The target is CutC, a PF03932 family protein from Bacillaceae.

Target sequence: MNHMVKEVCLENDTHVRKAIQFGAQRIELCDNLNVGGTTVSIETCKRVVAMCKENGVTVMALIRCRGGDFIYNEAELREMEASISSFKQFGVDGFVLGCLTPENKLHVPHMRRLLQLVDPQTVTFHMAFDQLASPFEAIDQLSRWRVKRILTHGPHKEIEENLTTLAAYETYADERIVIMPGGGVTKDNASHIAATTGVKELHGTRILW

Starting binder: VTQDERNAGKDKLFALSHAEAMRRAPRGASRAEFLRILEGVLQEFARDGRFTPTEREAARGLFLALRR

Structure prediction before any mutation:
């Protein structure tokens, strides 16, 4: 009965057909999951968008030019801007991104540059959120920018230890922005996480299978 | 007290108070009932000695926001 949205995290086009067969409503399209994900090639983006459009599946493209931290130099930010511009042409439905300062704050100038290229309501701020020094202030700022969604695991390694924190994020967000737990969310624990935290969207690599 | 320290204190107070409110709230509590419990816990924890003076000072803005 619940309208829980489940976003499947995929590496390149390998499991797109499986995700469609298992009823994915939305995917996050990544490459190089061994470093937490990077932006896919243009060719992969084209193939995946075509397959997903034919089947009514929403495609979110990760905009992350490299593994490692989220503190980008000018060349790296320009590469990310170019990726957004290219992927918009191919009909990507939204973008997953996040930029931080060395002090673990939202990088306001970089975020504004990226957000002006897209509708903020098509944006997920990714797990860089978990490095933020002041997550509740960031919820306020991302909401002011009209960002649609935050992907967050929480402060502890095991998702089960983060449920009270994730519930607090959901309460604080107060429907201004979607709180979407990820990392260790599976088909087996998804209902418990949703019931405990009150979130309406979940993200995982094994969330459908 | 820097703004970063004020923000960290507010975050800590809200998170701990929310967890306690979840323990206190009856099953099926409405949002209004839960928020009332949460406000009460926030007030208790702000007066509690388990926050540093810096954290307590940073939390005053949170109380004002909740009372608006």
């Amino acid at each position: 009965m619940n309208h829980m949205v489940k976003e499947v995290c995929l590496e390149n086009d390998t499991h797109v057909r499986k995700a469609i067969q298992f009823g994915a409503q939305r995917i996050e399209l990544c490459d190089n999951l061994n470093v937490g994900g990077t932006t896919v090639s243009i060719e992969t983006c084209k193939r995946v968008v075509a397959m997903c459009k034919e089947n009514g599946v929403t495609v979110m493209a990760l905009i992350r030019c490299r593994g490692g931290d989220f503190i980008y130099n000018e060349a790296e930010l320009r590469e990310m801007e170019a990726s957004i511009s290219s992927f918009k042409q191919f009909g990507v439905d939204g973008f997953v991104l996040g930029c931080l300062t060395p002090e673990n704050k939202l990088h306001v100038p970089h975020m504004r540059r990226l957000l002006q290229l897209v509708d903020p309501q098509t944006v997920t701020f990714h797990m860089a959120f978990d490095q933020l020094a002041s997550p509740f202030e960031a919820i306020d700022q991302l909401s002011r920018w009209r960002v649609k969604r935050i992907l967050t695991h929480g402060p502890h390694k095991e998702i089960e230890e983060n449920l009270t924190t994730l519930a607090a994020y959901e309460t604080y967000a107060d429907e201004r922005i979607v709180i979407m737990p990820g990392g260790g969310v599976t088909k087996d624990n998804a209902s418990h996480i949703a019931a405990t935290t009150g979130v309406k969207e979940l993200h995982g690599t094994r969330i459908l299978w | 007290v820097t703004q970063d320290e004020r923000n960290a204190g507010k975050d800590k107070l809200f998170a701990l108070s929310h967890a306690e409110a979840m323990r206190r709230a009856p099953r099926g509590a409405s949002r209004a009932e839960f928020l009332r419990i949460l406000e009460g816990v926030l007030q208790e924890f702000a007066r509690d000695g388990r926050f540093t003076p810096t954290e307590r000072e940073a939390a005053r803005g949170l109380f004002l926001a909740l009372r608006r």

Every structure and outcome here comes from computational prediction, and none has been measured.

With F14E on its first helix, the binder is predicted to bind the target less readily, so the starting design remains the baseline. The binder's F14 rests against the target's F136, A168 and Y172, whereas the glutamate version has no reliable modelled placement. Trading an aromatic ring for a negative charge probably suits this nonpolar patch poorly.

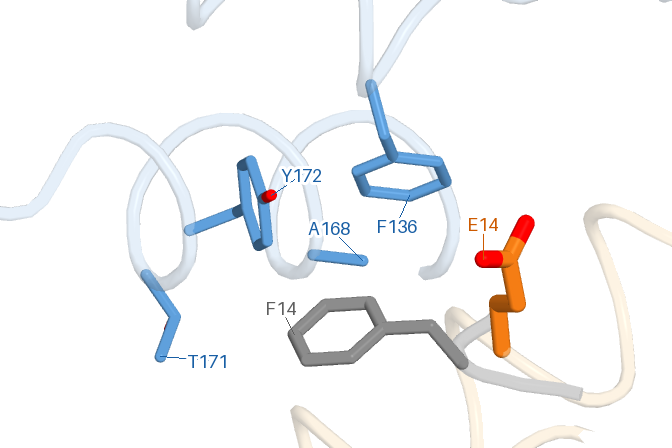
F14E beside target residues F136, A168, T171 and Y172, with the old side chain in gray, the new one in orange and the target's residues in blue. Each close-up shows one of several predicted models, with close polar atoms joined by dashes; the description keeps to bonds found in a majority of the models.

For the H18I variant, one turn along the same helix, predicted affinity declines. The binder's histidine lies against the target's A167, A168 and T171 and forms a hydrogen bond to T171. With isoleucine, it is unclear how the binder sits. This branched side chain cannot make the hydrogen bond or match the ring's flat shape, and either loss could matter.

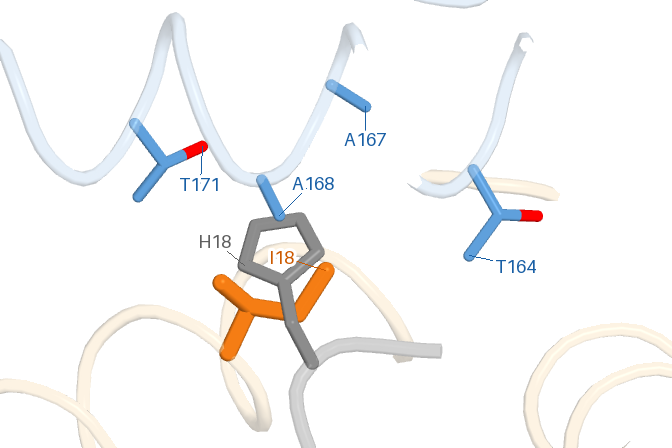
H18I with target residues T164, A167, A168 and T171.

Compared with the baseline, H18E is also expected to bind more weakly. Glutamate can accept hydrogen bonds, yet no convincing bound arrangement emerges. Since a greasy replacement and a charged one both fall short, the surface around the target's T171 seems to prefer histidine's combination of a ring and polar atoms.

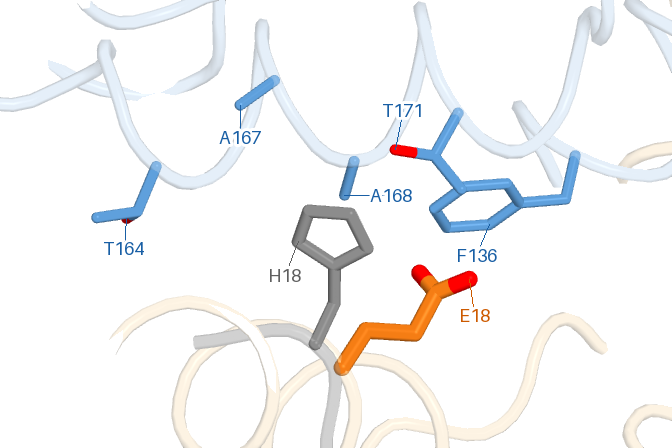
H18E laid onto the earlier design's pose, near target residues F136, T164, A167, A168 and T171.

Given T54V on its third helix, the binder is predicted to bind about as before. Neither threonine nor the similarly shaped valine keeps up any contact with the target, which probably explains the indifference. The baseline keeps T54.

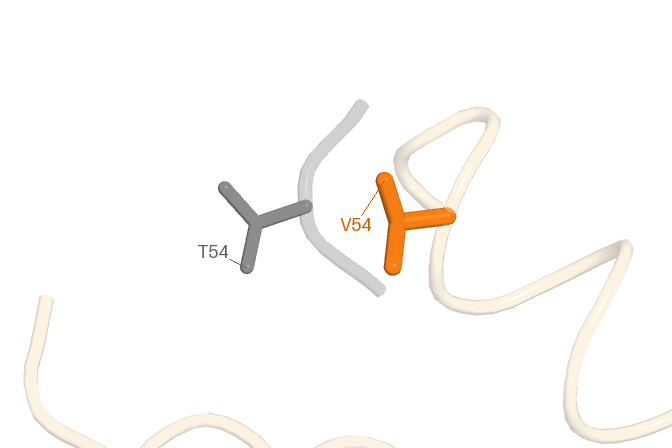
T54V, with the old binder laid onto the new pose and no target residue close enough to draw.

For M22Q, back on the first helix, the computed affinity drops. The binder's methionine leans on the target's T164 and A167, while the glutamine variant cannot be placed with confidence. Glutamine has a similar reach, but its polar amide is probably a poorer partner for the methyl groups of those target residues.

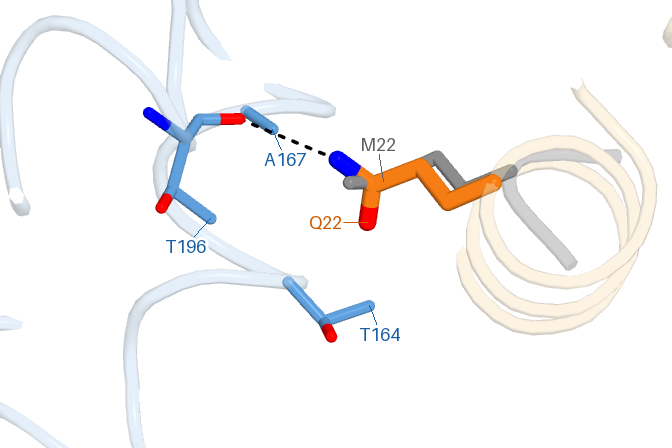
M22Q with target residues T164, A167 and T196.

Set against the baseline, the A19L design binds more weakly in the prediction. The binder's A19, also on the first helix, only grazes the target's T164, and leucine leaves the docking uncertain. There may be too little room for a larger side chain, though such a faint contact does not settle the cause.

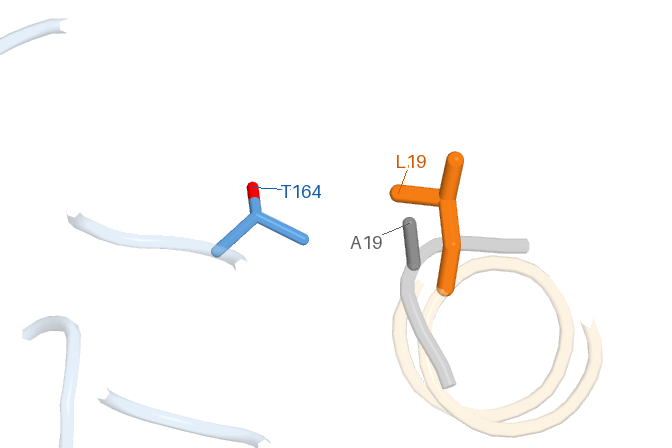
A19L beside target residue T164.

With A65Y on the third helix, the binder is now predicted to bind far more readily. Alanine has no lasting contact here. Tyrosine reaches the target's Y172 and R176, packing against both and forming hydrogen bonds to the backbone of Y172 and to R176. Its long ring and hydroxyl tip appear to give this helix its own foothold.

The first helix's contacts shift too. The binder's K10 gains salt bridges to the target's E137 and D140 and a hydrogen bond to Y172, while the binder's N7 loses its hydrogen bond to E137. The A65Y design becomes the baseline.

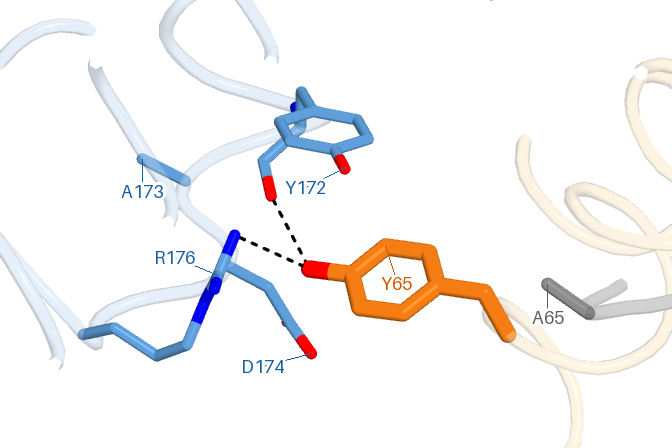
A65Y with target residues Y172, A173, D174 and R176.

For the D11M variant, predicted affinity falls sharply. In the baseline, D11 on the binder's first helix nestles against the target's S134 and F136. Methionine might seem a natural neighbor for a phenylalanine, but it yields no dependable model of the complex. Aspartate's short reach, its charge or both may be important.

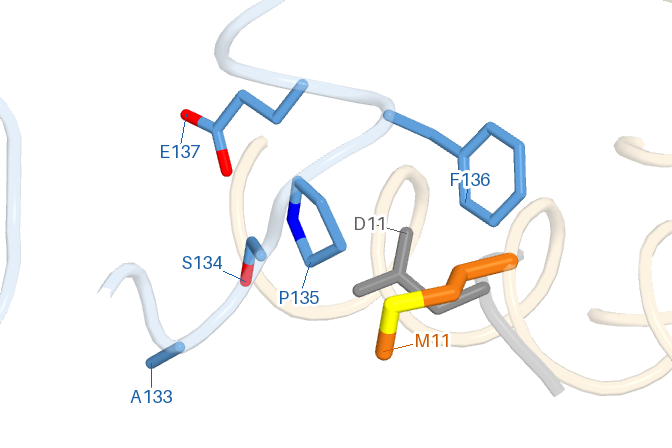
D11M with target residues A133, S134, P135, F136 and E137.

Next to the baseline, F14Y is expected to bind far more weakly. The binder's F14 now touches the target's F136, A168, T171 and Y172, and adding just a hydroxyl leaves the binder without a clear placement. Together with F14E, this suggests a snug site with little tolerance for a polar tip.

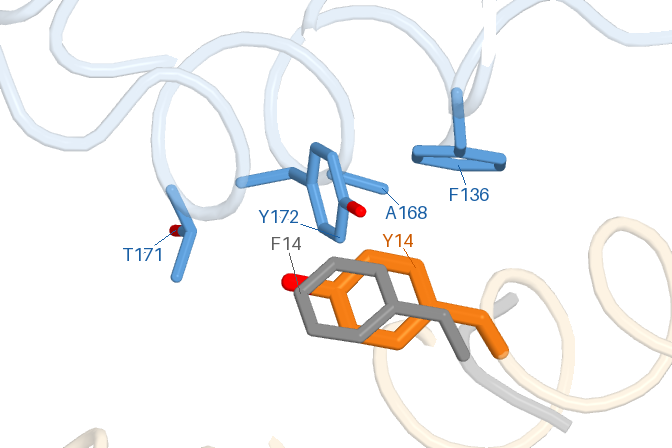
F14Y among target residues F136, A168, T171 and Y172.

Carrying R31Y on its second helix, the binder is predicted to bind much less readily. Its arginine forms a salt bridge with the target's D174, and the tyrosine version finds no well-defined position. The likely cost is the loss of a positive charge opposite that aspartate.

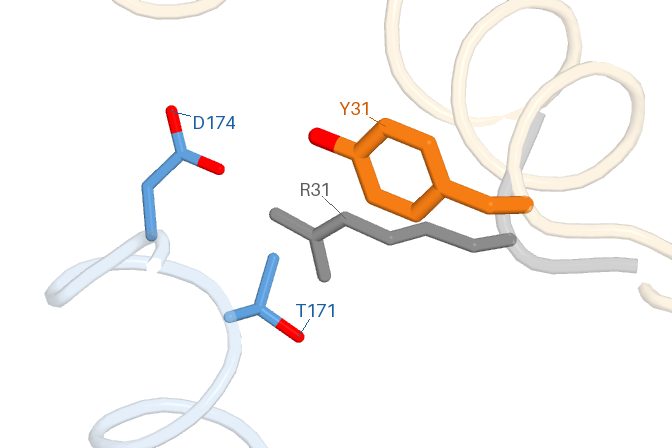
R31Y laid onto the earlier design's pose, with target residues T171 and D174.

For D11S, the modelled affinity declines steeply. Serine is small and polar, but the binder's contacts with the target's S134 and F136 give way to an uncertain arrangement. Extra bulk, a possible explanation for D11M, therefore cannot be the whole story at this position.

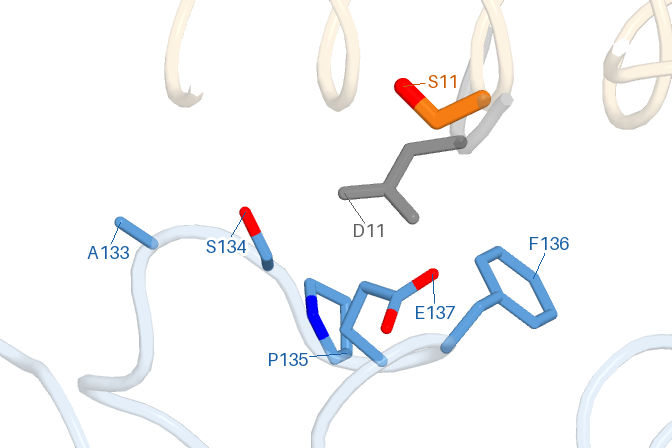
D11S laid onto the earlier design's pose, with target residues A133 through E137.

R31K, measured only in prediction against the baseline, binds far more weakly. Lysine keeps the positive charge, yet the binder no longer docks convincingly. Taken with R31Y, this implies that the salt bridge to the target's D174 depends on arginine's longer reach or its flat, forked guanidinium group as well as on charge.

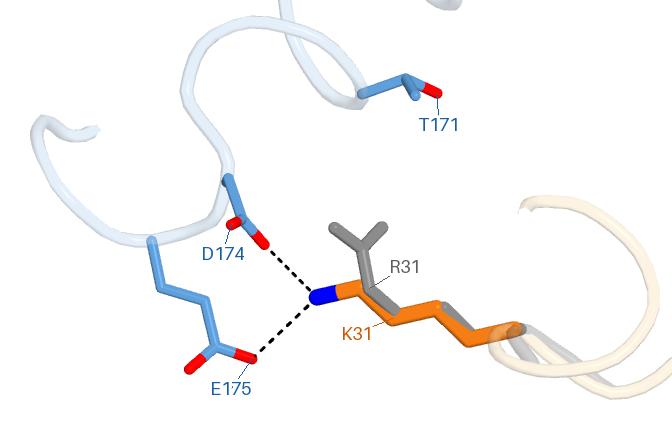
R31K with target residues T171, D174 and E175.

With D11L, the binder is expected to bind far less readily. Leucine still meets the target's F136, but the contact with S134 is gone and the binder sits differently. Methionine, serine and leucine all remove the carboxylate, so that group may help set the binder's orientation, although the contacts do not show how.

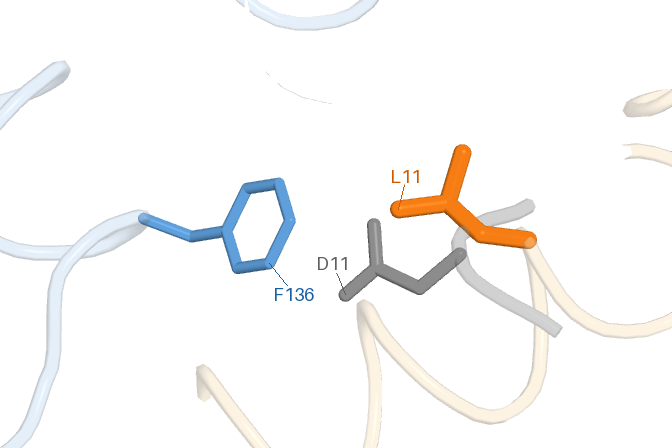
D11L beside target residue F136, with the old binder laid onto the new pose.

For the F63V variant, on the third helix, predicted affinity improves greatly. Neither side chain makes sustained contact with the target, so the contacts do not explain the gain. One possibility is that the smaller residue changes how the binder's own helices settle together. F63V joins A65Y in the baseline.

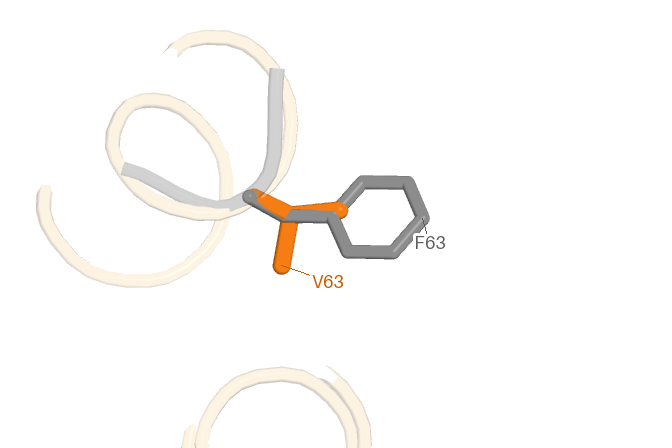
F63V, with no target residue near enough to be drawn.

Against this new baseline, Y65E is predicted to bind far more weakly. The binder's tyrosine supplies packing and hydrogen bonds at the target's Y172 and R176, while the glutamate variant has no trustworthy bound structure. Glutamate could in principle pair with R176, but that prospect apparently cannot make up for the ring.

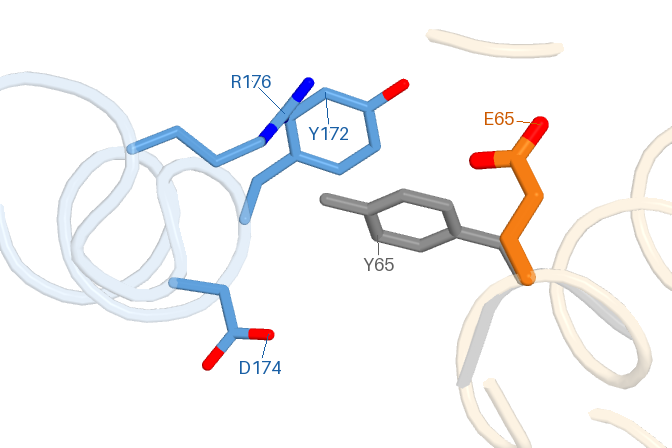
Y65E laid onto the earlier design's pose, with target residues Y172, D174 and R176.

With A15L on the first helix, the binder is now predicted to bind more readily. In the baseline, A15 has no consistent contact with the target, whereas leucine reaches the target's F136 and T165. The added nonpolar packing seems to outweigh a lost contact between the binder's D11 and the target's S134. A15L is carried forward with F63V and A65Y.

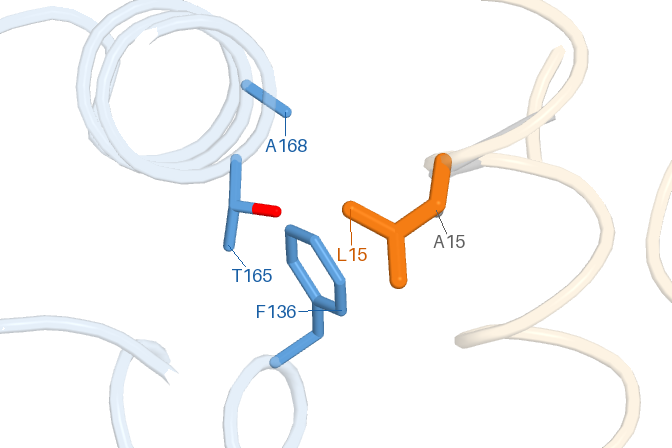
A15L with target residues F136, T165 and A168.

For Y65P, the computed affinity drops a long way. Proline merely brushes the target's D174, giving up tyrosine's packing and hydrogen bonds at Y172 and R176. The binder's K10 also loses its salt bridge to the target's D140 and its hydrogen bond to Y172, and the binder's F14 parts from the target's T171. Proline may distort the helix, but the missing tyrosine is the likely cause it shares with Y65E.

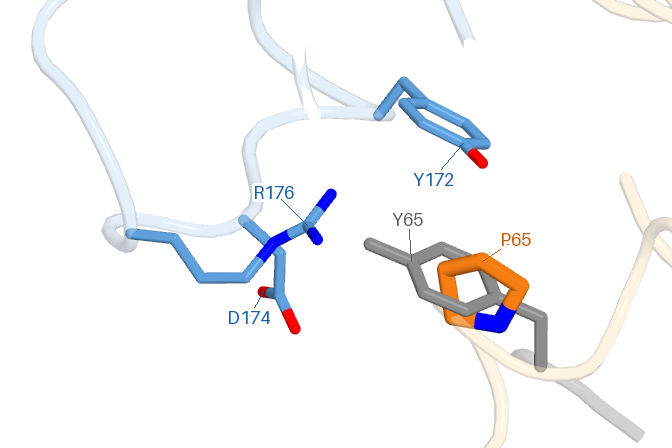
Y65P with target residues Y172, D174 and R176.

Relative to the baseline, R68E is expected to bind more weakly, and the change is not kept. R68, in the loop at the binder's end, forms a salt bridge with the target's D174 while lying near the like-charged R176. Glutamate holds no stable contact with either. The attraction to D174 appears to be worth more than relief from any repulsion by R176.

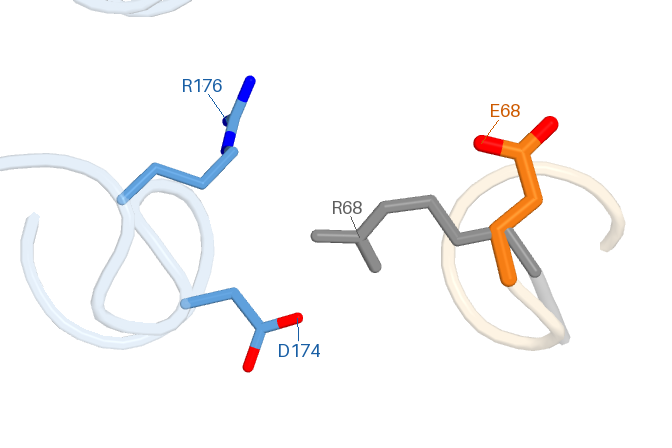
R68E with target residues D174 and R176.

The best design of the series combines A15L, F63V and A65Y. It is predicted to bind far better than the start, and its interface is modelled with confidence.

Final binder: VTQDERNAGKDKLFLLSHAEAMRRAPRGASRAEFLRILEGVLQEFARDGRFTPTEREAARGLVLYLRR

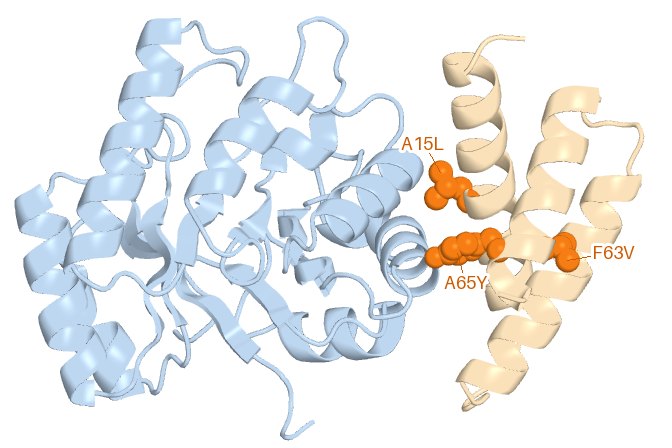
The whole final complex, with the target in pale blue, the binder in pale orange and the side chains of A15L, F63V and A65Y as orange spheres.

For this target, the predictions favor a first helix that lays nonpolar side chains across the target's F136 and its helix from T164 to Y172. On the binder, that means phenylalanine at 14, leucine at 15 and methionine at 22, with histidine at 18 to pack and to hydrogen bond with the target's T171 and the backbone of A167. On the third helix, they strongly favor tyrosine at 65, against the target's Y172 and R176, and valine over phenylalanine at 63, which has no direct contact.

Charged residues surround this core. The binder's R31 and R68 both pair with the target's D174, and aspartate is preferred at binder position 11 over every replacement tried. The binder's K10 pairs with the target's E137 and D140, and the binder's D4 with the target's K105, though no design tests those positions.

The predictions disfavor the more polar replacements tried at binder positions 14 and 22, isoleucine or glutamate at 18, leucine at 19, losing the tyrosine at 65 and reversing the charge at 68. Even close chemical relatives call for caution, since F14Y and R31K each carry a large predicted cost.